Client: The target is small ribosomal subunit protein bS20, from the FCB group: MVREPRSPSARTAGRERRFPRFEKRELPVPTLKASKKSLRQARQRRIRNKGAMSTMRGAIKRVRQAGDGESARAALSSAISIIDRTVRKGVLHANTGSRYKSRLSRHVQKLG
The starting nanobody, numbered sequentially: EVQLVESGGGLVQAGGSLRLSCVASGIGSSLDFMAWYRQPPGNERDWVATIFDSYTFYADSVKGRFTVSRDNAKNTLYLQMNSLEPEDTATYYCWDFFRDIWGQGTLVTVSS

This is the structural model for those sequences.
Amino acid sequence: MVREPRSPSARTAGRERRFPRFEKRELPVPTLKASKKSLRQARQRRIRNKGAMSTMRGAIKRVRQAGDGESARAALSSAISIIDRTVRKGVLHANTGSRYKSRLSRHVQKLG
Amino acid sequence: EVQLVESGGGLVQAGGSLRLSCVASGIGSSLDFMAWYRQPPGNERDWVATIFDSYTFYADSVKGRFTVSRDNAKNTLYLQMNSLEPEDTATYYCWDFFRDIWGQGTLVTVSS
């Protein structure tokens, strides 16, 4: 018997089809001024957060690619500041930030 | 109170260069942590480059062609764009990480 995939983890496509495959016109999201403002703010945060994460990842990469201890320590100082600001802005969880800083510090220590 | 104003956009032929400016005005403004984003026609705004202290970070699509810099005495952030391609056509925005404010944008059109 052929088994359909039941749970692609990001989908609800299993046996159960969630309406609306008819593309039934769901009640429109309220178009009140406050609802539109809330949508714009969420979109702006997402765009900002994507750039902040890309910047942080670039800073982390620079530390990992440094060829000597002096350059690695300088890059580490900058990366720590960027990680801390990313956490302070709510883009990155504090526990994740601490983990990143710890791993980078150990990497730099191994370079001397 | 603090405002960001971009300028320098325009029409340029593929392979050409442009330099964008972002002037920050208002008491307490600083350029320590600034970014450029761009919004291609019909698409979402996306991250281009960041400057933090003495470090710069770039999206892969612009590395080697774009350079972000600043002149603190003039309170101005720059984006030097070389080897422009039609895919670089977009409205370019500067963004202040600390204040989460955007400029109005400046349009760059790259013709083939």

Consultant: Every structure and effect on binding here is computed by a prediction model, not measured.

Client: My colleague expects F to Y at position 57 of the nanobody to weaken binding. Is that so?

Consultant: No, predicted binding is comparable, so the start remains the running best. In CDR2, F57 lies against the target's T55, G58, A59, R62 and I82. Tyrosine keeps all but R62, suggesting room for its hydroxyl.

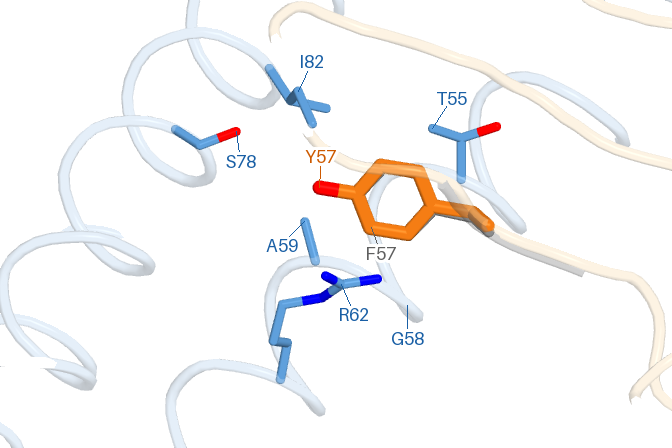
F to Y at position 57 near target T55, R62 and I82, with the old side chain gray, the new orange and the target blue. Each close-up shows one of several predicted models, with close polar atoms joined by dashes; some don't hold up in repeat predictions, and the text doesn't count them.

Client: Say what F to V at position 33, Y to F at 55 and D to G at 100 do together.

Consultant: They loosen the predicted interaction greatly. In CDR1, V33 trades target R85 for I82. In CDR2, F55 lacks the hydroxyl to hydrogen-bond with target A74's backbone. In CDR3, G100 forfeits the salt bridge to target R48. Any could contribute.

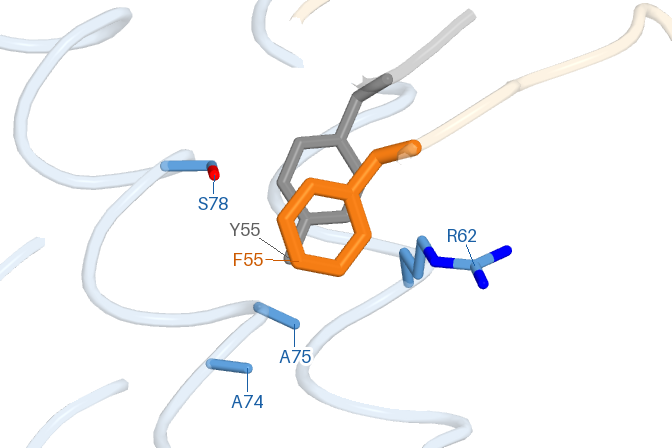
Y to F at position 55, with target R62, A74 and S78.

Client: Are G to T at position 28, S to D at 54 and Y to F at 55 tolerated?

Consultant: No, predicted affinity falls. Positions 28 and 54 make no steady contact before or after. F55 keeps target S78 but loses R62 and the A74 hydrogen bond, which may matter.

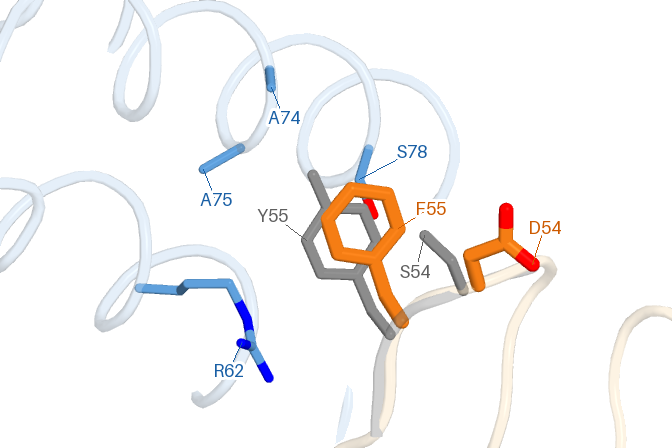
Y to F at position 55 and S to D at 54, near target R62 and S78.

Client: Does F to V at position 57 bind more poorly, as my colleague thinks?

Consultant: Yes, much more poorly in the model. Of the ring's target partners, valine keeps only G58. It is probably too short to span that helical surface.

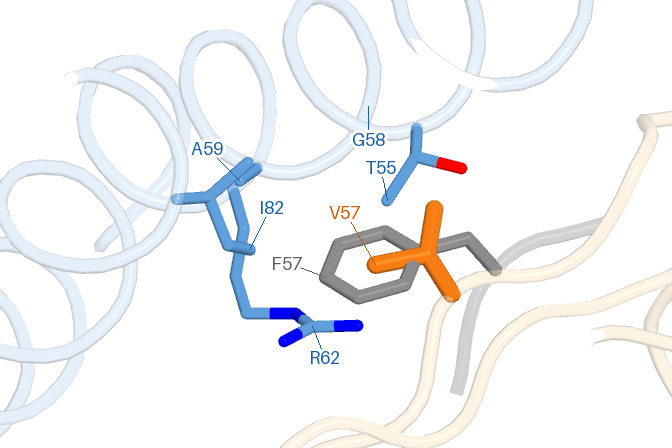
F to V at position 57, with target G58, R62 and I82.

Client: What do F to W at position 57 and F to G at 97 do?

Consultant: They sharply loosen the predicted interaction, leaving no reliable bound structure. Tryptophan may crowd F57's site, while glycine removes the CDR3 ring that touched target A52. The effects cannot be separated.

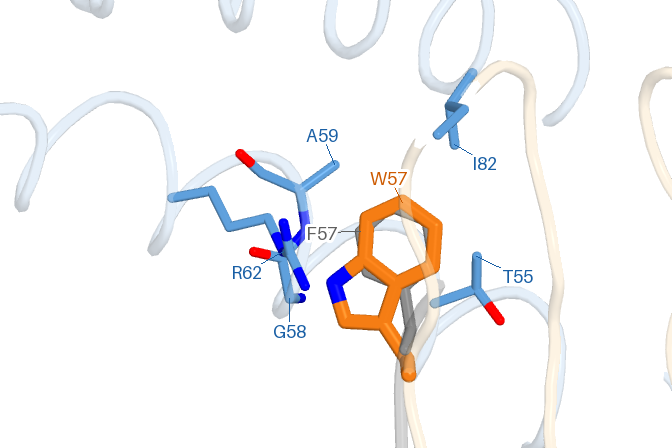
F to W at position 57, with target T55, G58 and R62.

Client: Is F to Y at position 97 tolerated without losing affinity?

Consultant: No, predicted affinity drops. Y97 keeps target A52 and the backbone hydrogen bond to K89, and now leans on K89 too, while binder F57 loses target R62. These contacts don't clearly explain the drop.

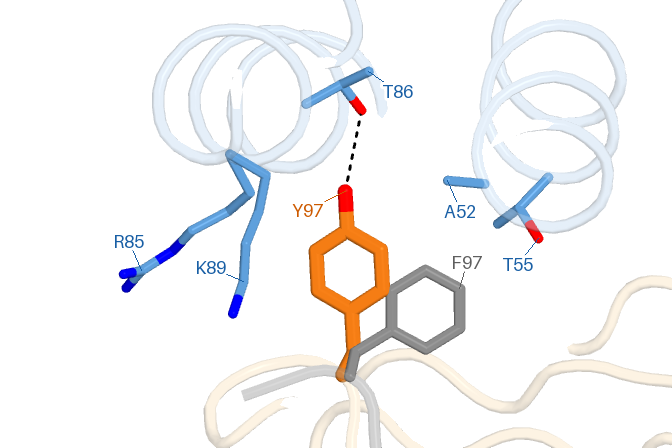
F to Y at position 97, with target A52 and K89.

Client: My colleague thinks D to E at position 32 with D to W at 100 binds more poorly. Do you?

Consultant: No, predicted binding is stronger, making this the running best. Position 32 has no steady contact either way. W100 exchanges the salt bridge to target R48 for packing against R48 and K89, although binder F97 and F98 lose their backbone bonds to K89. Arginine and lysine have long carbon stems that may suit a broad ring, but neither swap is isolated.

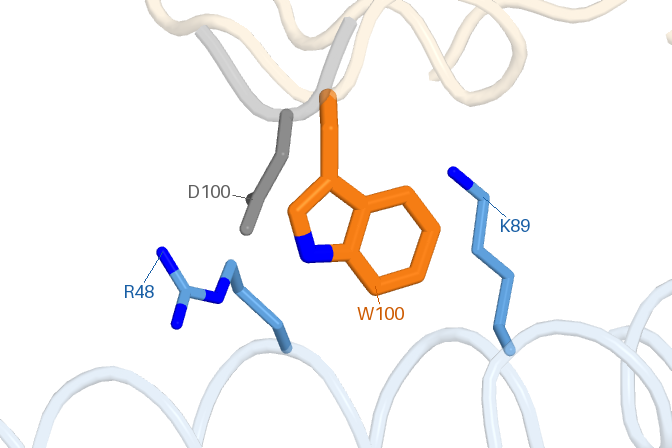
D to W at position 100, with target R48 and K89.

Client: Say what Y to I at position 55 does.

Consultant: It tightens the predicted interaction and joins the running best. Isoleucine keeps target R62 but gives up S78 and the A74 hydrogen bond, and binder T56 loses its backbone bond to R62. The contacts don't explain this gain.

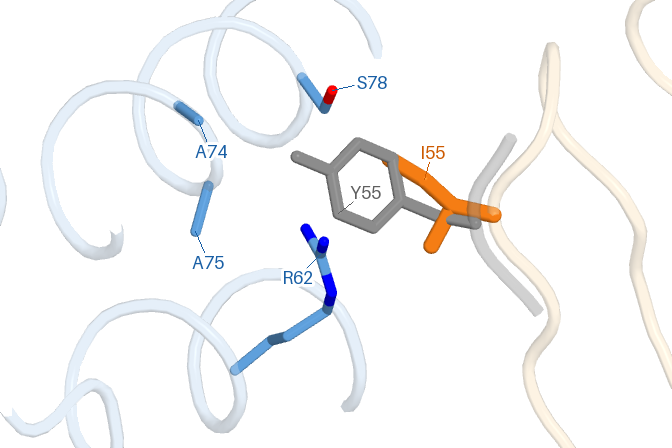
Y to I at position 55, with target R62, A74 and S78.

Client: Are F to L at position 33 and F to Y at 97 tolerated?

Consultant: No, predicted affinity plunges, and the binder cannot be placed reliably. F33 covered target T55, I82 and R85, which leucine may fail to span. Y97, beside target A52, was already unfavorable alone.

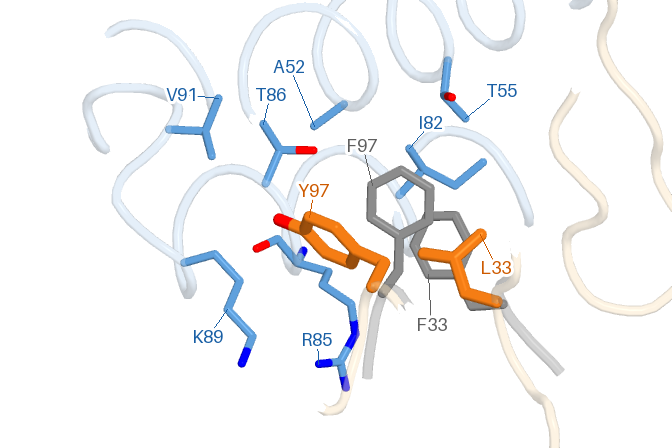
F to L at position 33 and F to Y at 97, overlaid on the earlier pose near target A52, I82 and R85.

Client: Is my colleague right to expect weaker binding from I to Y at position 55 with W to D at 100?

Consultant: Yes, the prediction agrees. Y55 regains target S78. D100 restores the R48 salt bridge but abandons target K89 and V91, where W100 has settled. Keeping E32 evidently doesn't offset these reversals.

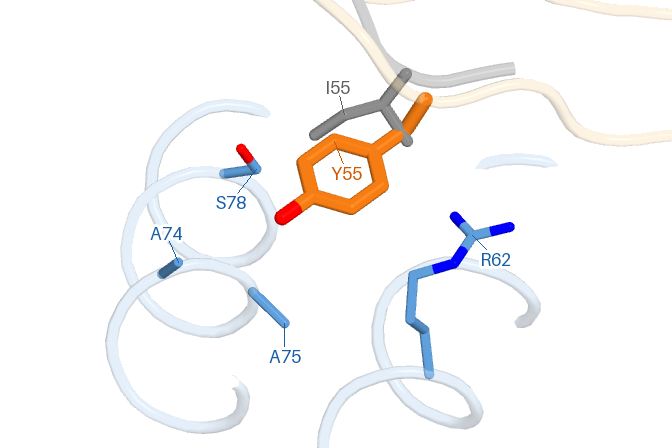
I to Y at position 55, with target R62 and S78.

Client: How do F to L at position 52 and F to W at 98 affect the interaction?

Consultant: They loosen it greatly in the model, with no dependable complex. In CDR2, F52 rested on target S78, S81 and I82; in CDR3, F98 met target R85. Shrinking one ring or enlarging the other could spoil the fit.

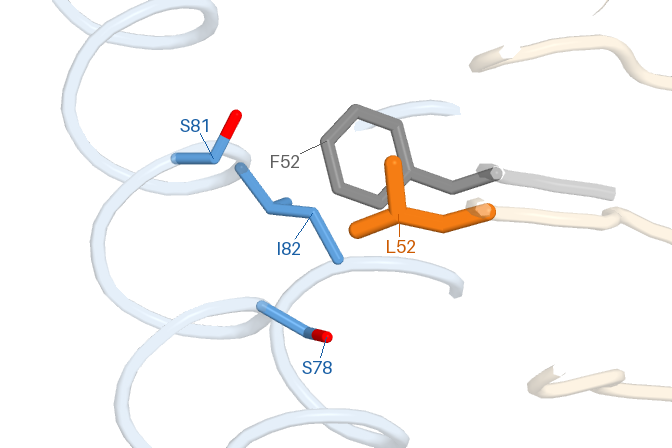
F to L at position 52, with target S78, S81 and I82.

Client: Does affinity survive E to D at position 32, F to W at 33 and I to F at 55?

Consultant: No, it is predicted to fall. D32 stays out of contact, and F55 adds target S78. W33 keeps target R85 but loses T55 and I82, so the larger ring may sit less well.

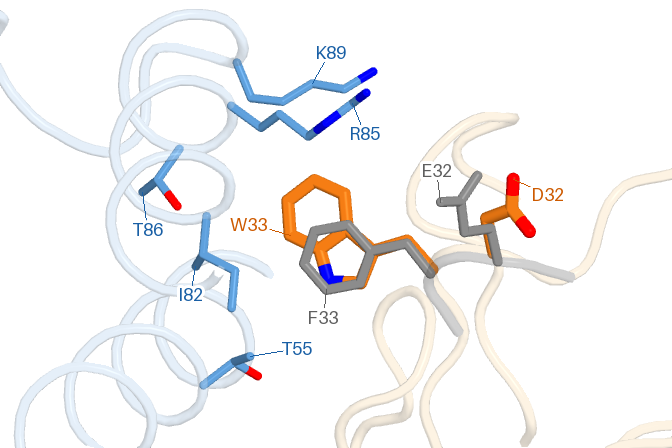
F to W at position 33 and E to D at 32, near target T55, I82 and R85.

Client: My colleague suspects F to W at position 33 with F to M at 57 weakens binding. Your opinion?

Consultant: It is predicted to, severely, and no trustworthy arrangement emerges. Both phenylalanines touched target T55 and I82, so replacing them together plausibly undermines a shared hydrophobic patch.

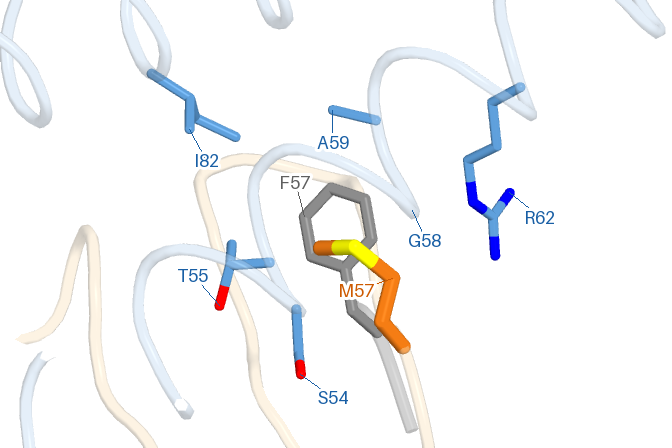
F to M at position 57, with target T55, G58 and I82.

Client: Say what I to F at position 55, R to K at 99 and W to D at 100 do.

Consultant: They loosen the predicted interaction. F55 adds target S78, position 99 remains without steady contact, and D100 again trades target K89 and V91 for the R48 salt bridge. This echoes the earlier round that replaced both I55 and W100.

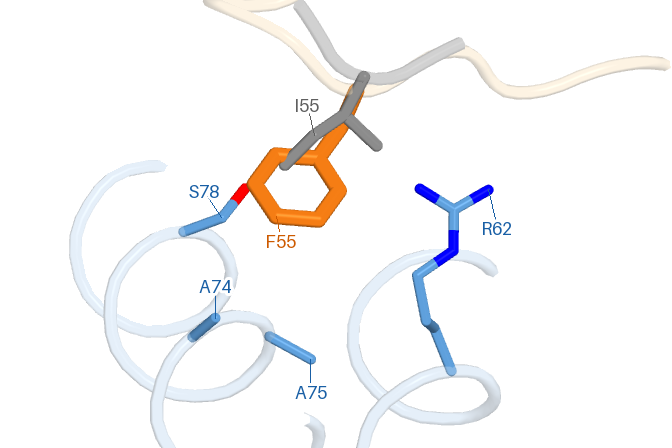
I to F at position 55, with target R62 and S78.

Client: Are T to A at position 50, F to L at 57 and F to T at 97 tolerated?

Consultant: No, predicted affinity falls steeply, and the binder's placement is uncertain. In CDR2, alanine cannot make T50's hydrogen bond to target T55, and the rings facing target G58 and A52 also go. Each loss could matter.

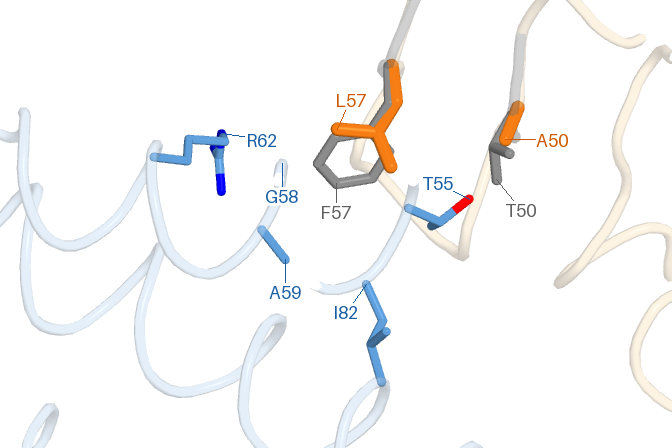
T to A at position 50 and F to L at 57, overlaid on the earlier pose near target T55 and G58.

Client: Do T to S at position 50, F to D at 98 and R to K at 99 weaken binding, as my colleague thinks?

Consultant: No, predicted binding strengthens, and all enter the running best. S50 preserves the hydrogen bond to target T55, and K99 makes no steady contact. Where F98 rested against target R85, D98 forms a salt bridge and adds a backbone bond to K89. Binder E32 now pairs with R85 too. Charge matching is a plausible reason, though no swap is isolated.

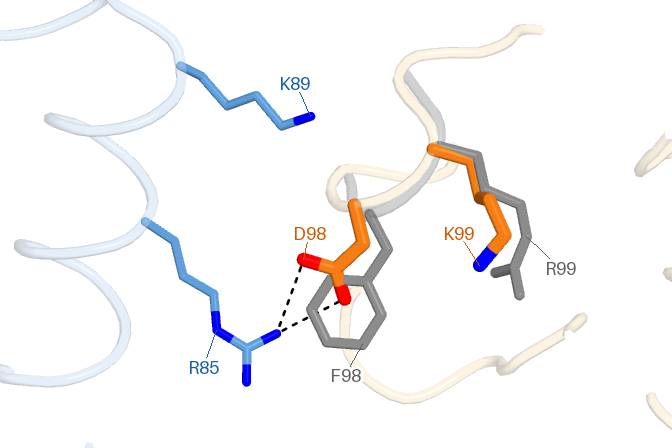
F to D at position 98 and R to K at 99, near target R85 and K89.

Client: What do F to I at position 57 and D to L at 98 do?

Consultant: They greatly loosen the predicted interaction. I57 keeps target T55, G58 and A59 but misses R62 and I82. L98 still touches target R85 but cannot pair with its charge. Both probably cost something.

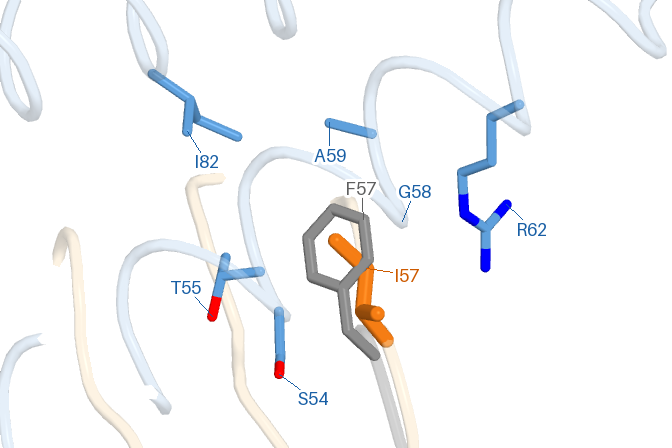
F to I at position 57, with target T55, R62 and I82.

Client: Are S to V at position 50 and D to Y at 98 tolerated?

Consultant: No, predicted affinity drops sharply, without a credible bound structure. Valine lacks the hydroxyl for target T55, and tyrosine the charge for target R85; either may be responsible.

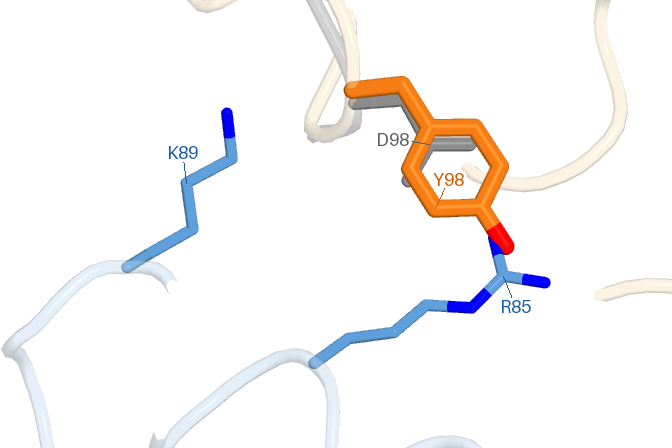
D to Y at position 98, overlaid on the earlier pose near target R85 and K89.

Client: Which design comes out best overall?

Consultant: The one carrying E32, S50, I55, D98, K99 and W100, predicted to bind far better than the start, with a confidently modelled interface: EVQLVESGGGLVQAGGSLRLSCVASGIGSSLEFMAWYRQPPGNERDWVASIFDSITFYADSVKGRFTVSRDNAKNTLYLQMNSLEPEDTATYYCWDFDKWIWGQGTLVTVSS

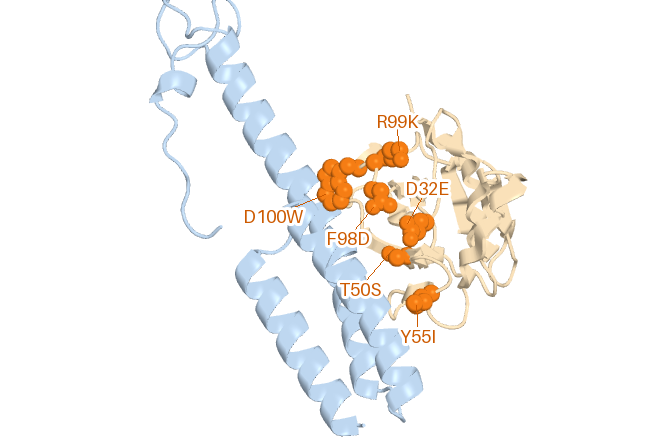
The final complex, with the target pale blue, the binder pale orange and changed side chains as orange spheres.

Client: What does this target want from a binder?

Consultant: The predictions favor phenylalanines at binder positions 33, 52 and 57 around target I82, with tyrosine acceptable at 57, and F97 against target A52. They favor a small hydroxyl at 50 for target T55, isoleucine at 55 beside target R62, acids at 32 and 98 for target R85, and tryptophan at 100 against target R48, K89 and V91. Several of these preferences rest on combined swaps.

The unchanged framework contributes too: binder Y37, R45, W47 and W102 cover the target helix from I47 to S54, while binder E44 and D46 pair with target R43, R46 and K50.

The predictions disfavor small or aliphatic replacements for those phenylalanines, tryptophan at 33, tyrosine at 55 or 97, and losing the hydroxyl at 50 or the charge at 98. Extra contacts alone don't ensure better predicted binding.